Researcher: The surface this nanobody covers, on a DUF3459 domain-containing protein from Lactobacillus delbrueckii, is a patch of strands and loops where acidic side chains lie beside nonpolar ones.

The target sequence is: KSTRCYGKCSIYSCNWRIYYFYKKLIALRHQERILTDGSFELLDTADAVMAYHRENAEDKWLVVCNLTGEEQEVFLPDKVKEVLLANGPVPEDLSAAVLPAYVAFLCRVKK

The starting binder is: DVQLQESGGGSVQAGGSLTLSCTASGLTSPPLMMGWYRQAPGKERELIATIGRRGKIYYKDSVQGRFIITRDNTGDNTKSTVTLQMNRLKPEDTAVYYCNTIIDYSYRRTWGQGTRVTVSS

Folding the sequences together gives this model.
Amino acid sequence: KSTRCYGKCSIYSCNWRIYYFYKKLIALRHQERILTDGSFELLDTADAVMAYHRENAEDKWLVVCNLTGEEQEVFLPDKVKEVLLANGPVPEDLSAAVLPAYVAFLCRVKK
Amino acid sequence: DVQLQESGGGSVQAGGSLTLSCTASGLTSPPLMMGWYRQAPGKERELIATIGRRGKIYYKDSVQGRFIITRDNTGDNTKSTVTLQMNRLKPEDTAVYYCNTIIDYSYRRTWGQGTRVTVSS
Repeated sequence: KSTRCYGKCSIYSCNWRIYYFYKKLIALRHQERILTDGSFELLDTADAVMAYHRENAEDKWLVVCNLTGEEQEVFLPDKVKEVLLANGPVPEDLSAAVLPAYVAFLCRVKK
Repeated sequence: DVQLQESGGGSVQAGGSLTLSCTASGLTSPPLMMGWYRQAPGKERELIATIGRRGKIYYKDSVQGRFIITRDNTGDNTKSTVTLQMNRLKPEDTAVYYCNTIIDYSYRRTWGQGTRVTVSS
């Protein structure tokens, strides 16, 4: 009989996906001026989802994070140009999309 | 393969009502998202309403309060039907309406053939 060493995500294990994503995002802030000096806009999303833009003259970047252990619908006007950092699948069209639990990503979007 | 069958369009005078229906068949589980887009002549296709499998609903501002989206699955999860009740129709609602589904996290979209709605003044 195989004894599976916790083959299932626990609440603490699932939260590490978010932690690891933000750890990498913070490291990128040291390298990318858009993440320190670009304009900031927090997007109006449900409490379960955090989303914001960073924008300068050349680029517009989007961060999206599903903070919960449940899938979450998102309705954002953005079209993804390039995924820069992600811990799961990223929809190309965010106008009517569903994010898996604890998925987070950083992407370039159309200005 | 998933197939979409749309029904319910037509012509109506301003202030009238129509109901659009779209059934997705060939499913193994409820789609992540179902909804309706529309496209008027010379304009881009626009999202008007969606409903997720957990029941969360979005409406475009111009239809909120007038349109009602609902969704039902068969008990064996092989079919899902999305319905758009359109009330107090205006000539500006004249368009081809497209059913749309997103089945899973591949985010691949399946589109219906389009249903014409004409609202005369």

How do they meet?

Modeller: Numbering runs sequentially along each chain, not by an antibody scheme. The binder's CDR1 lies over target E73, F75, A96 and V98. CDR2 faces target E70, E71, E73 and F75, while CDR3 reaches target E71 and the stretch from P89 to P100. All structures and outcomes here are computed predictions, untested by experiment.

Researcher: Binder R53 in CDR2 forms a salt bridge with target E71. Binder Y107 in CDR3 rests against target P89, V90, P91 and V98, hydrogen-bonding to the V98 backbone. With R53→Q and Y107→R, does the binder hold on any differently?

Modeller: Yes, its predicted hold is far weaker, with no reliable placement on the target. Losing a charge pair and putting a charge against prolines could each contribute.

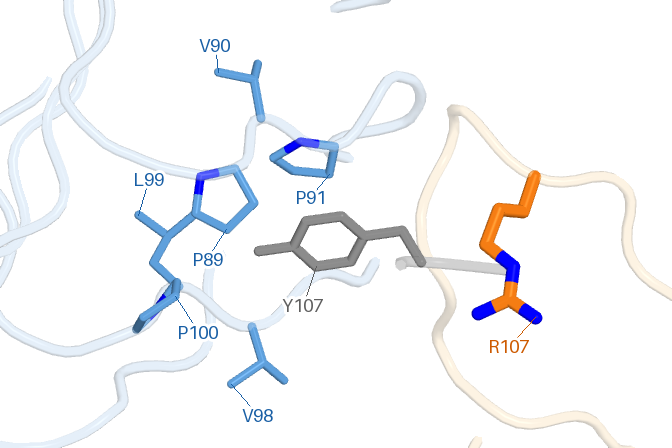
Y107→R is overlaid on the earlier pose near target P89, P91 and V98, with the old side chain gray, the new one orange and the target blue. Throughout, dashed lines are the polar contacts of just the one model drawn; the text goes by what most predictions agree on, which may be fewer bonds.

Researcher: Binder K56 in CDR2 leans on target E73. Is the variant with K56→Y and Y107→M a poorer binder than the current lead, our starting design?

Modeller: Yes, a far poorer one in the predictions, and its position is uncertain. Flexible methionine may not replace a flat ring against prolines, though either mutation could be responsible.

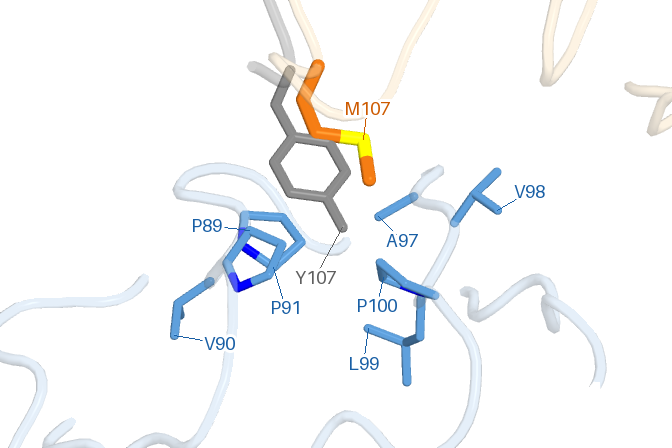
Y107→M is shown near target P89, P91 and V98.

Researcher: Binder L32 in CDR1 touches target V98. Binder Y105 in CDR3 hydrogen-bonds to target E71 and lies against V98, L99 and P100. How does binding shift, if at all, with L32→I and Y105→H?

Modeller: Predicted binding falls sharply, and no dependable arrangement emerges. Reshaping both side chains may spoil the fit around target V98.

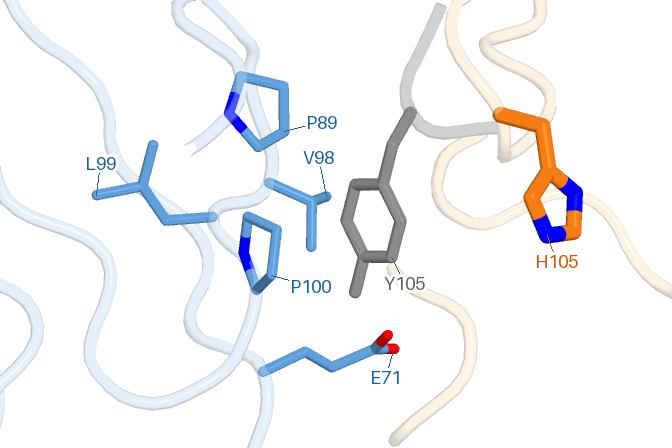
Y105→H is overlaid on the earlier pose near target E71, V98 and P100.

Researcher: Binder G52 in CDR2 only grazes target E73. If we pair G52→H with Y107→L, at the proline contact, does the hold change?

Modeller: Yes, the modelled hold is much weaker, with no clear docking. Leucine is nonpolar but may miss the ring's broad contact, or histidine may fit poorly at 52.

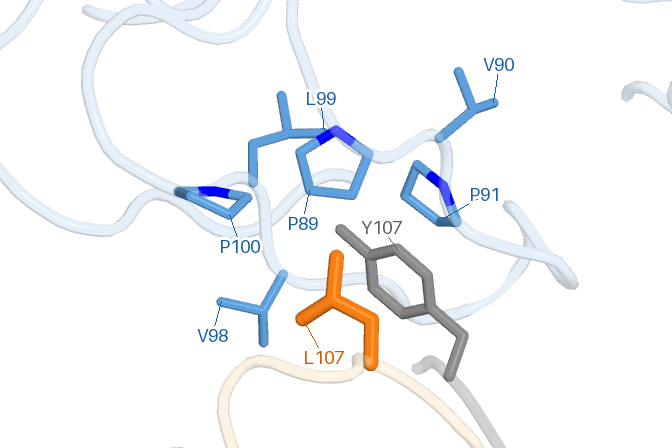
Y107→L is shown near target P89, P91 and V98.

Researcher: Y105→Q alone replaces the ring that meets target E71, V98, L99 and P100. Is this variant poorer than the current lead?

Modeller: No, it is predicted to be about equivalent, and is not kept. Glutamine makes no steady contact, binder Y107 leaves target P89 and V90, and binder R54 stops packing against target E70. New contacts may compensate: binder Y37 hydrogen-bonds to target S95, and binder L47 and I102 meet target F75 and A97, respectively.

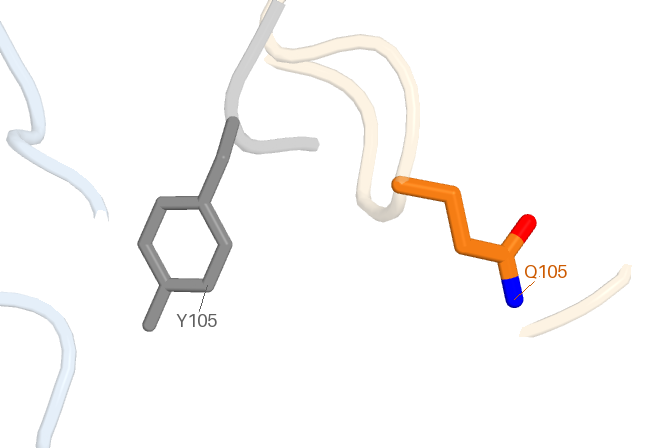
Y105→Q is shown with the old binder laid onto the new pose and no target residue close enough to draw.

Researcher: How does binding shift with K56→Y, beside target E73, plus Y105→N, beside target E71?

Modeller: It drops steeply in the predictions, leaving no trustworthy complex. Both variants carrying K56→Y fare badly, but each also alters a CDR3 tyrosine, so the cause stays open.

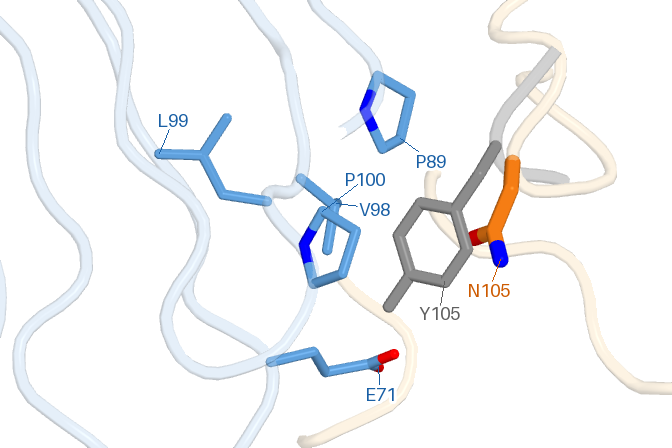
Y105→N is overlaid on the earlier pose near target E71, V98 and P100.

Researcher: Both those tyrosines touch target V98. With Y105→Q and Y107→H together, does the binder hold on differently?

Modeller: Yes, it is expected to lose much of its hold, and it finds no settled position. Since Y105→Q alone is tolerated, adding Y107→H appears costly here, perhaps because CDR3 cannot spare both tyrosines.

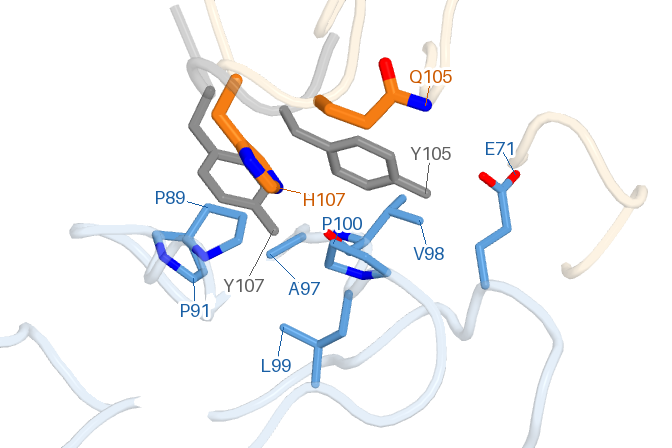
Y105→Q and Y107→H are overlaid on the earlier pose near target E71, P91 and V98.

Researcher: R53→K changes the salt-bridge partner of target E71. Is that a poorer binder than the current lead?

Modeller: No, predicted binding is about equal, so the lead stands. Lysine keeps the salt bridge, although binder R54 loses its packing and backbone hydrogen bond with target E71. Either positive side chain seems to serve at 53.

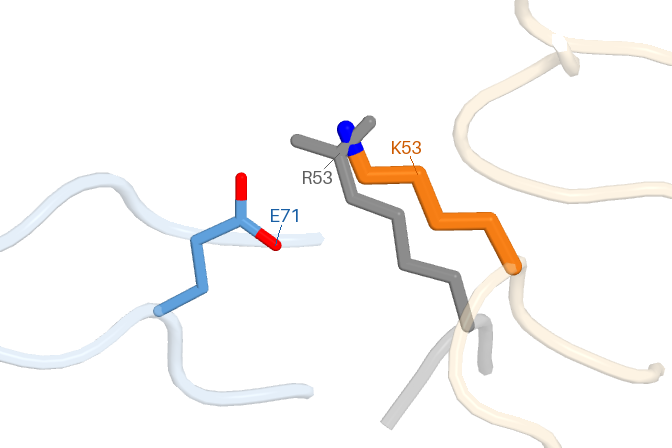
R53→K is shown with target E71.

Researcher: Can you tell me how binding shifts with G52→K alone, where glycine just brushes target E73?

Modeller: It shifts far downward in the predictions, with no reliable fit. The nearby target glutamates are apparently not enough to favor lysine, whose long, charged chain may be hard to accommodate beside binder R53, R54 and K56.

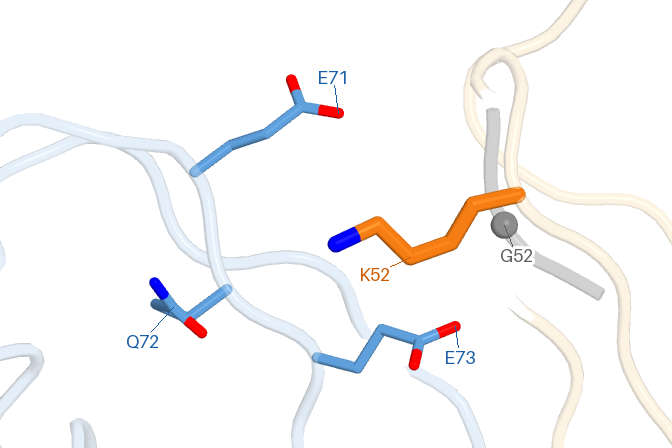
G52→K is shown near target E71, Q72 and E73.

Researcher: Binder S29 in CDR1 has no lasting target contact, while binder K56 touches target E73. Do S29→G and K56→L change the hold?

Modeller: Yes, the predicted hold weakens. Binder G29 stays out of contact, and L56 lies against target E73 and F75. The binder backbone at 54 and 56 hydrogen-bonds to target E73, and binder T50 meets target A96. However, binder M33 loses target E73, F75 and V98, which may outweigh those gains.

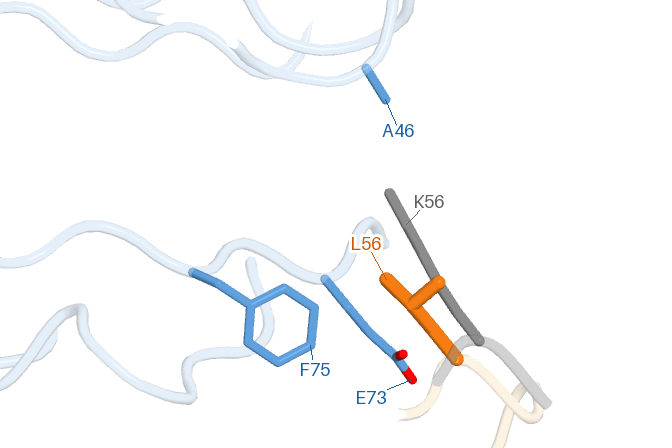
K56→L is shown near target A46, E73 and F75.

Researcher: Binder Y58 in CDR2 rests on target F75. Is K56→L with Y58→N poorer than the current lead?

Modeller: Yes, it is modelled as poorer. Binder N58 still touches target F75, L56 touches target E73, and T50 reaches target A96. The binder backbone at 53, 54 and 56 hydrogen-bonds to target E73. Binder M33 loses the same contacts again, which suggests the shared K56→L without isolating it.

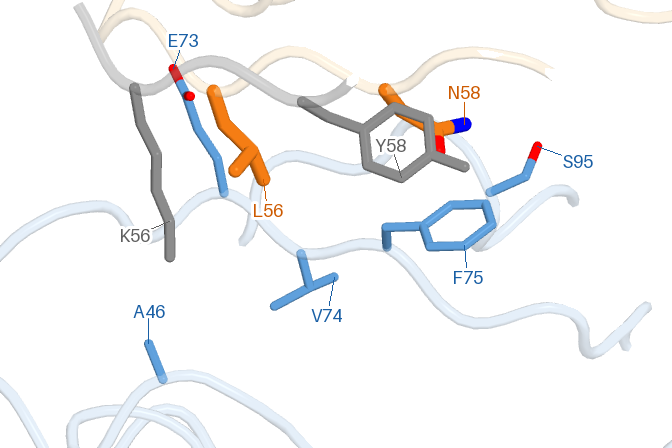
K56→L and Y58→N are shown near target E73, V74 and F75.

Researcher: Y105→G removes the ring lying on target V98 to P100, and S106→T changes a CDR3 neighbor with no steady contact. Which way does binding go, if either?

Modeller: Far down, as computed, and the binder's placement is unresolved. Glutamine is tolerated at 105, so ring loss alone seems insufficient. Glycine may loosen the loop, or branched threonine may distort it.

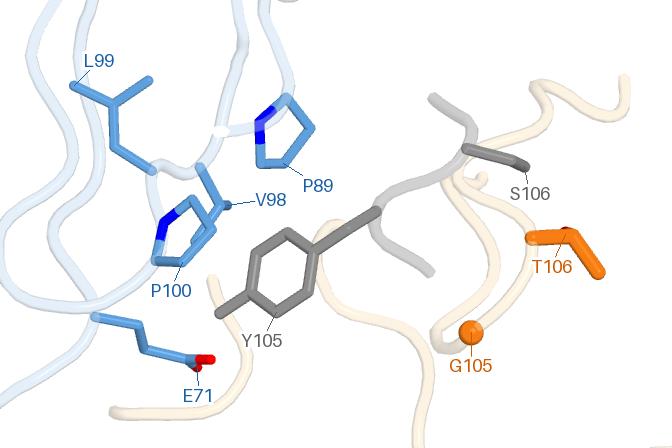
Y105→G and S106→T are overlaid on the earlier pose near target E71, V98 and P100.

Researcher: If we swap in K56→R at the target E73 contact and Y105→V at the target E71 contact, is the hold different?

Modeller: Yes, it is predicted to be far weaker, without a convincing complex. Arginine preserves the charge, and valine's branching near the backbone might disturb CDR3, but the effects cannot be separated.

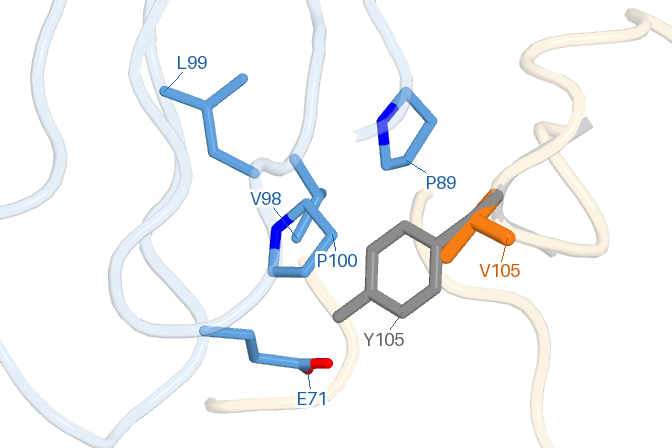
Y105→V is overlaid on the earlier pose near target E71, V98 and P100.

Researcher: Binder R54 in CDR2 lies against target E70 and E71, salt-bridging the former and hydrogen-bonding to the latter's backbone. Is R54→T with Y107→H poorer than the current lead?

Modeller: No, it is about equivalent in the predictions, and the lead stays. Binder T54 only skims target E71. Binder H107 meets target P91, A97 and V98 and keeps the V98 backbone bond. Binder Y37 and R109 gain hydrogen bonds to target S95 and the D93 backbone, respectively. Another flat ring seems acceptable at 107 in this setting, with Y105 intact.

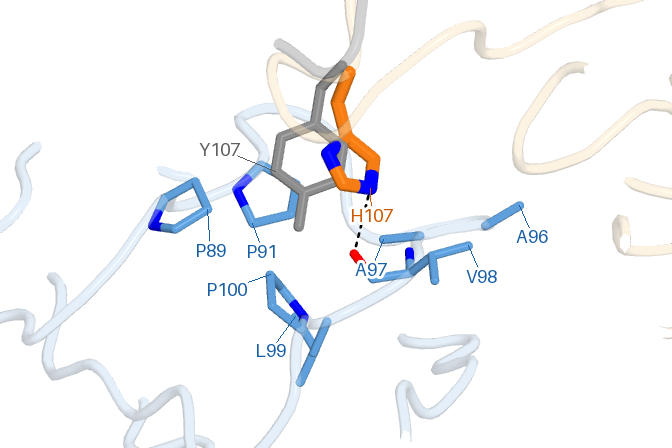
Y107→H is shown near target P91, A97 and V98.

Researcher: Binder R109 in CDR3 makes a salt bridge with target D93 and a hydrogen bond to the target A96 backbone. How does binding shift with R109→S plus S29→G, at the noncontacting CDR1 position?

Modeller: Predicted binding shifts upward, and this variant becomes the current lead. Neither new residue contacts the target steadily, so the contacts do not explain the gain. Salt bridges can contribute little once the cost of shedding water is paid, but neither mutation is isolated here.

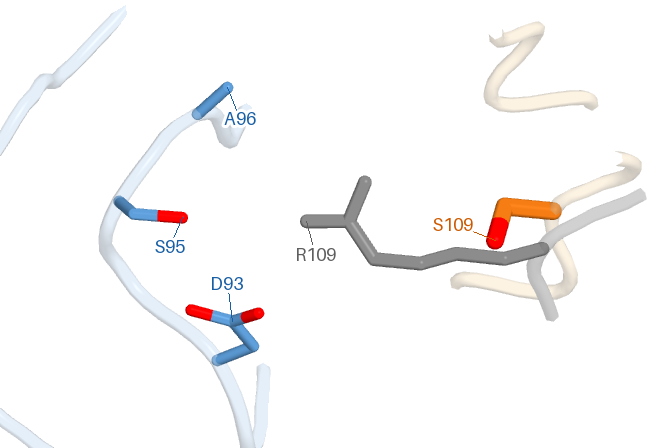
R109→S is shown near target D93, S95 and A96.

Researcher: Binder T50 in CDR2 makes only glancing contact with target F75. If we add T50→P to this lead, does it hold on differently?

Modeller: Yes, it is predicted to hold on better, and the mutation is carried forward. Proline sits against target F75 and A96, where its nonpolar ring probably fits better than threonine's hydroxyl. Binder M33 gains target A97, binder L47 meets target S95, and the binder R54 backbone hydrogen-bonds to target E73. Binder M33 and Y107 both stop packing against target V98.

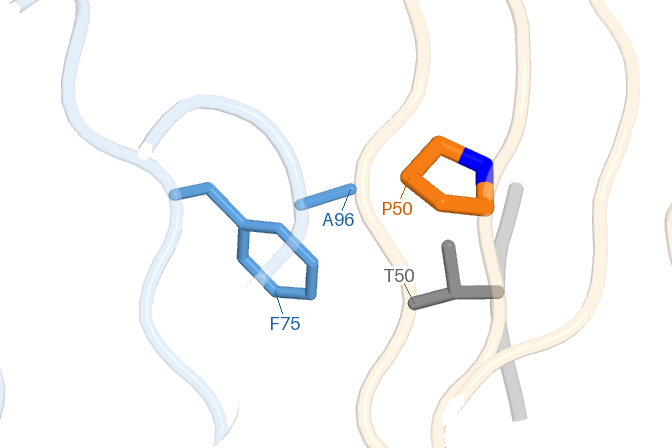
T50→P is shown with target F75 and A96.

Researcher: In the current lead, binder G52 hardly reaches target E73, and binder K56 lies on target E73 and F75. Is the variant with G52→L and K56→G poorer?

Modeller: No, it is a better predicted binder and takes the lead. Binder L52 spreads across target E73, F75, A96, A97 and V98, while binder M33 gives up E73, F75 and A96. The binder G56 backbone hydrogen-bonds to target E73. Leucine plausibly suits this largely nonpolar spot better than lysine or histidine, and glycine may make room for it, but the gain belongs to the pair.

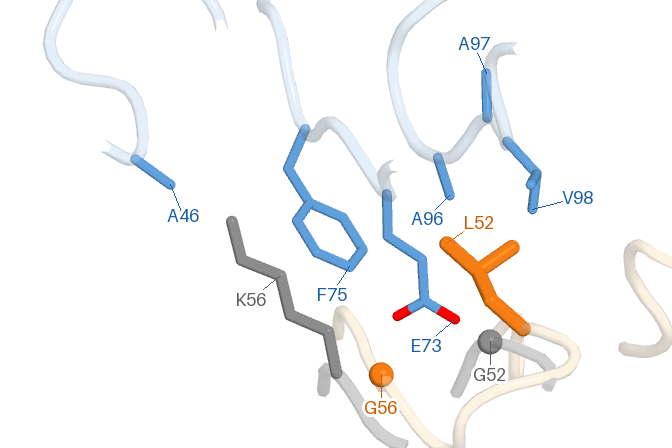
G52→L and K56→G are shown near target E73, F75, A96 and V98.

Researcher: Which design is best overall?

Modeller: The one carrying S29→G, T50→P, G52→L, K56→G and R109→S. It is predicted to bind far better than the start, with a confidently modelled interface.

Its sequence is: DVQLQESGGGSVQAGGSLTLSCTASGLTGPPLMMGWYRQAPGKERELIAPILRRGGIYYKDSVQGRFIITRDNTGDNTKSTVTLQMNRLKPEDTAVYYCNTIIDYSYRSTWGQGTRVTVSS

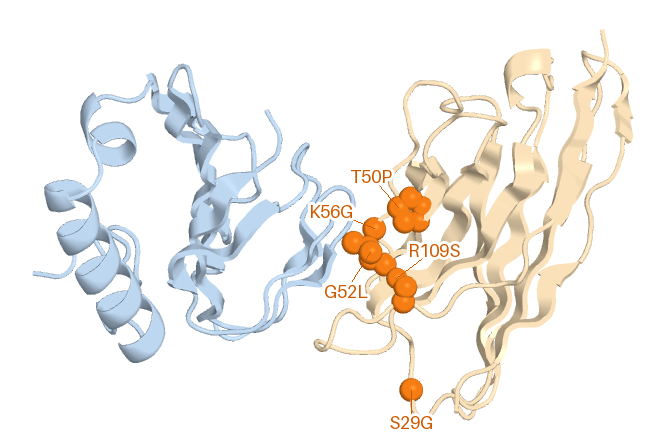
The whole final complex is shown with the target pale blue, the binder pale orange and side chains that differ from the start as orange spheres.

Researcher: What does this target want from a binder?

Modeller: The predictions favor nonpolar cover over target F75 and A96 to V98, supplied by binder L32, P50, L52 and Y58, with L52 accompanied by glycine at 56. Along the acidic edge, they favor a positive side chain at binder 53 for target E71, and backbone hydrogen bonds from binder 54 and 56 to target E73, though those bonds alone do not ensure a gain. The salt bridges to target E70 and D93 appear dispensable.

In CDR3, the predictions favor keeping Y105 and Y107 against the target's proline-rich stretch. Glutamine at 105 and histidine at 107 are each tolerated in one setting, but not together. The predictions argue against lysine at binder 52 and, less firmly because the mutations come in pairs, against leucine or tyrosine at 56 and nonaromatic side chains at 107.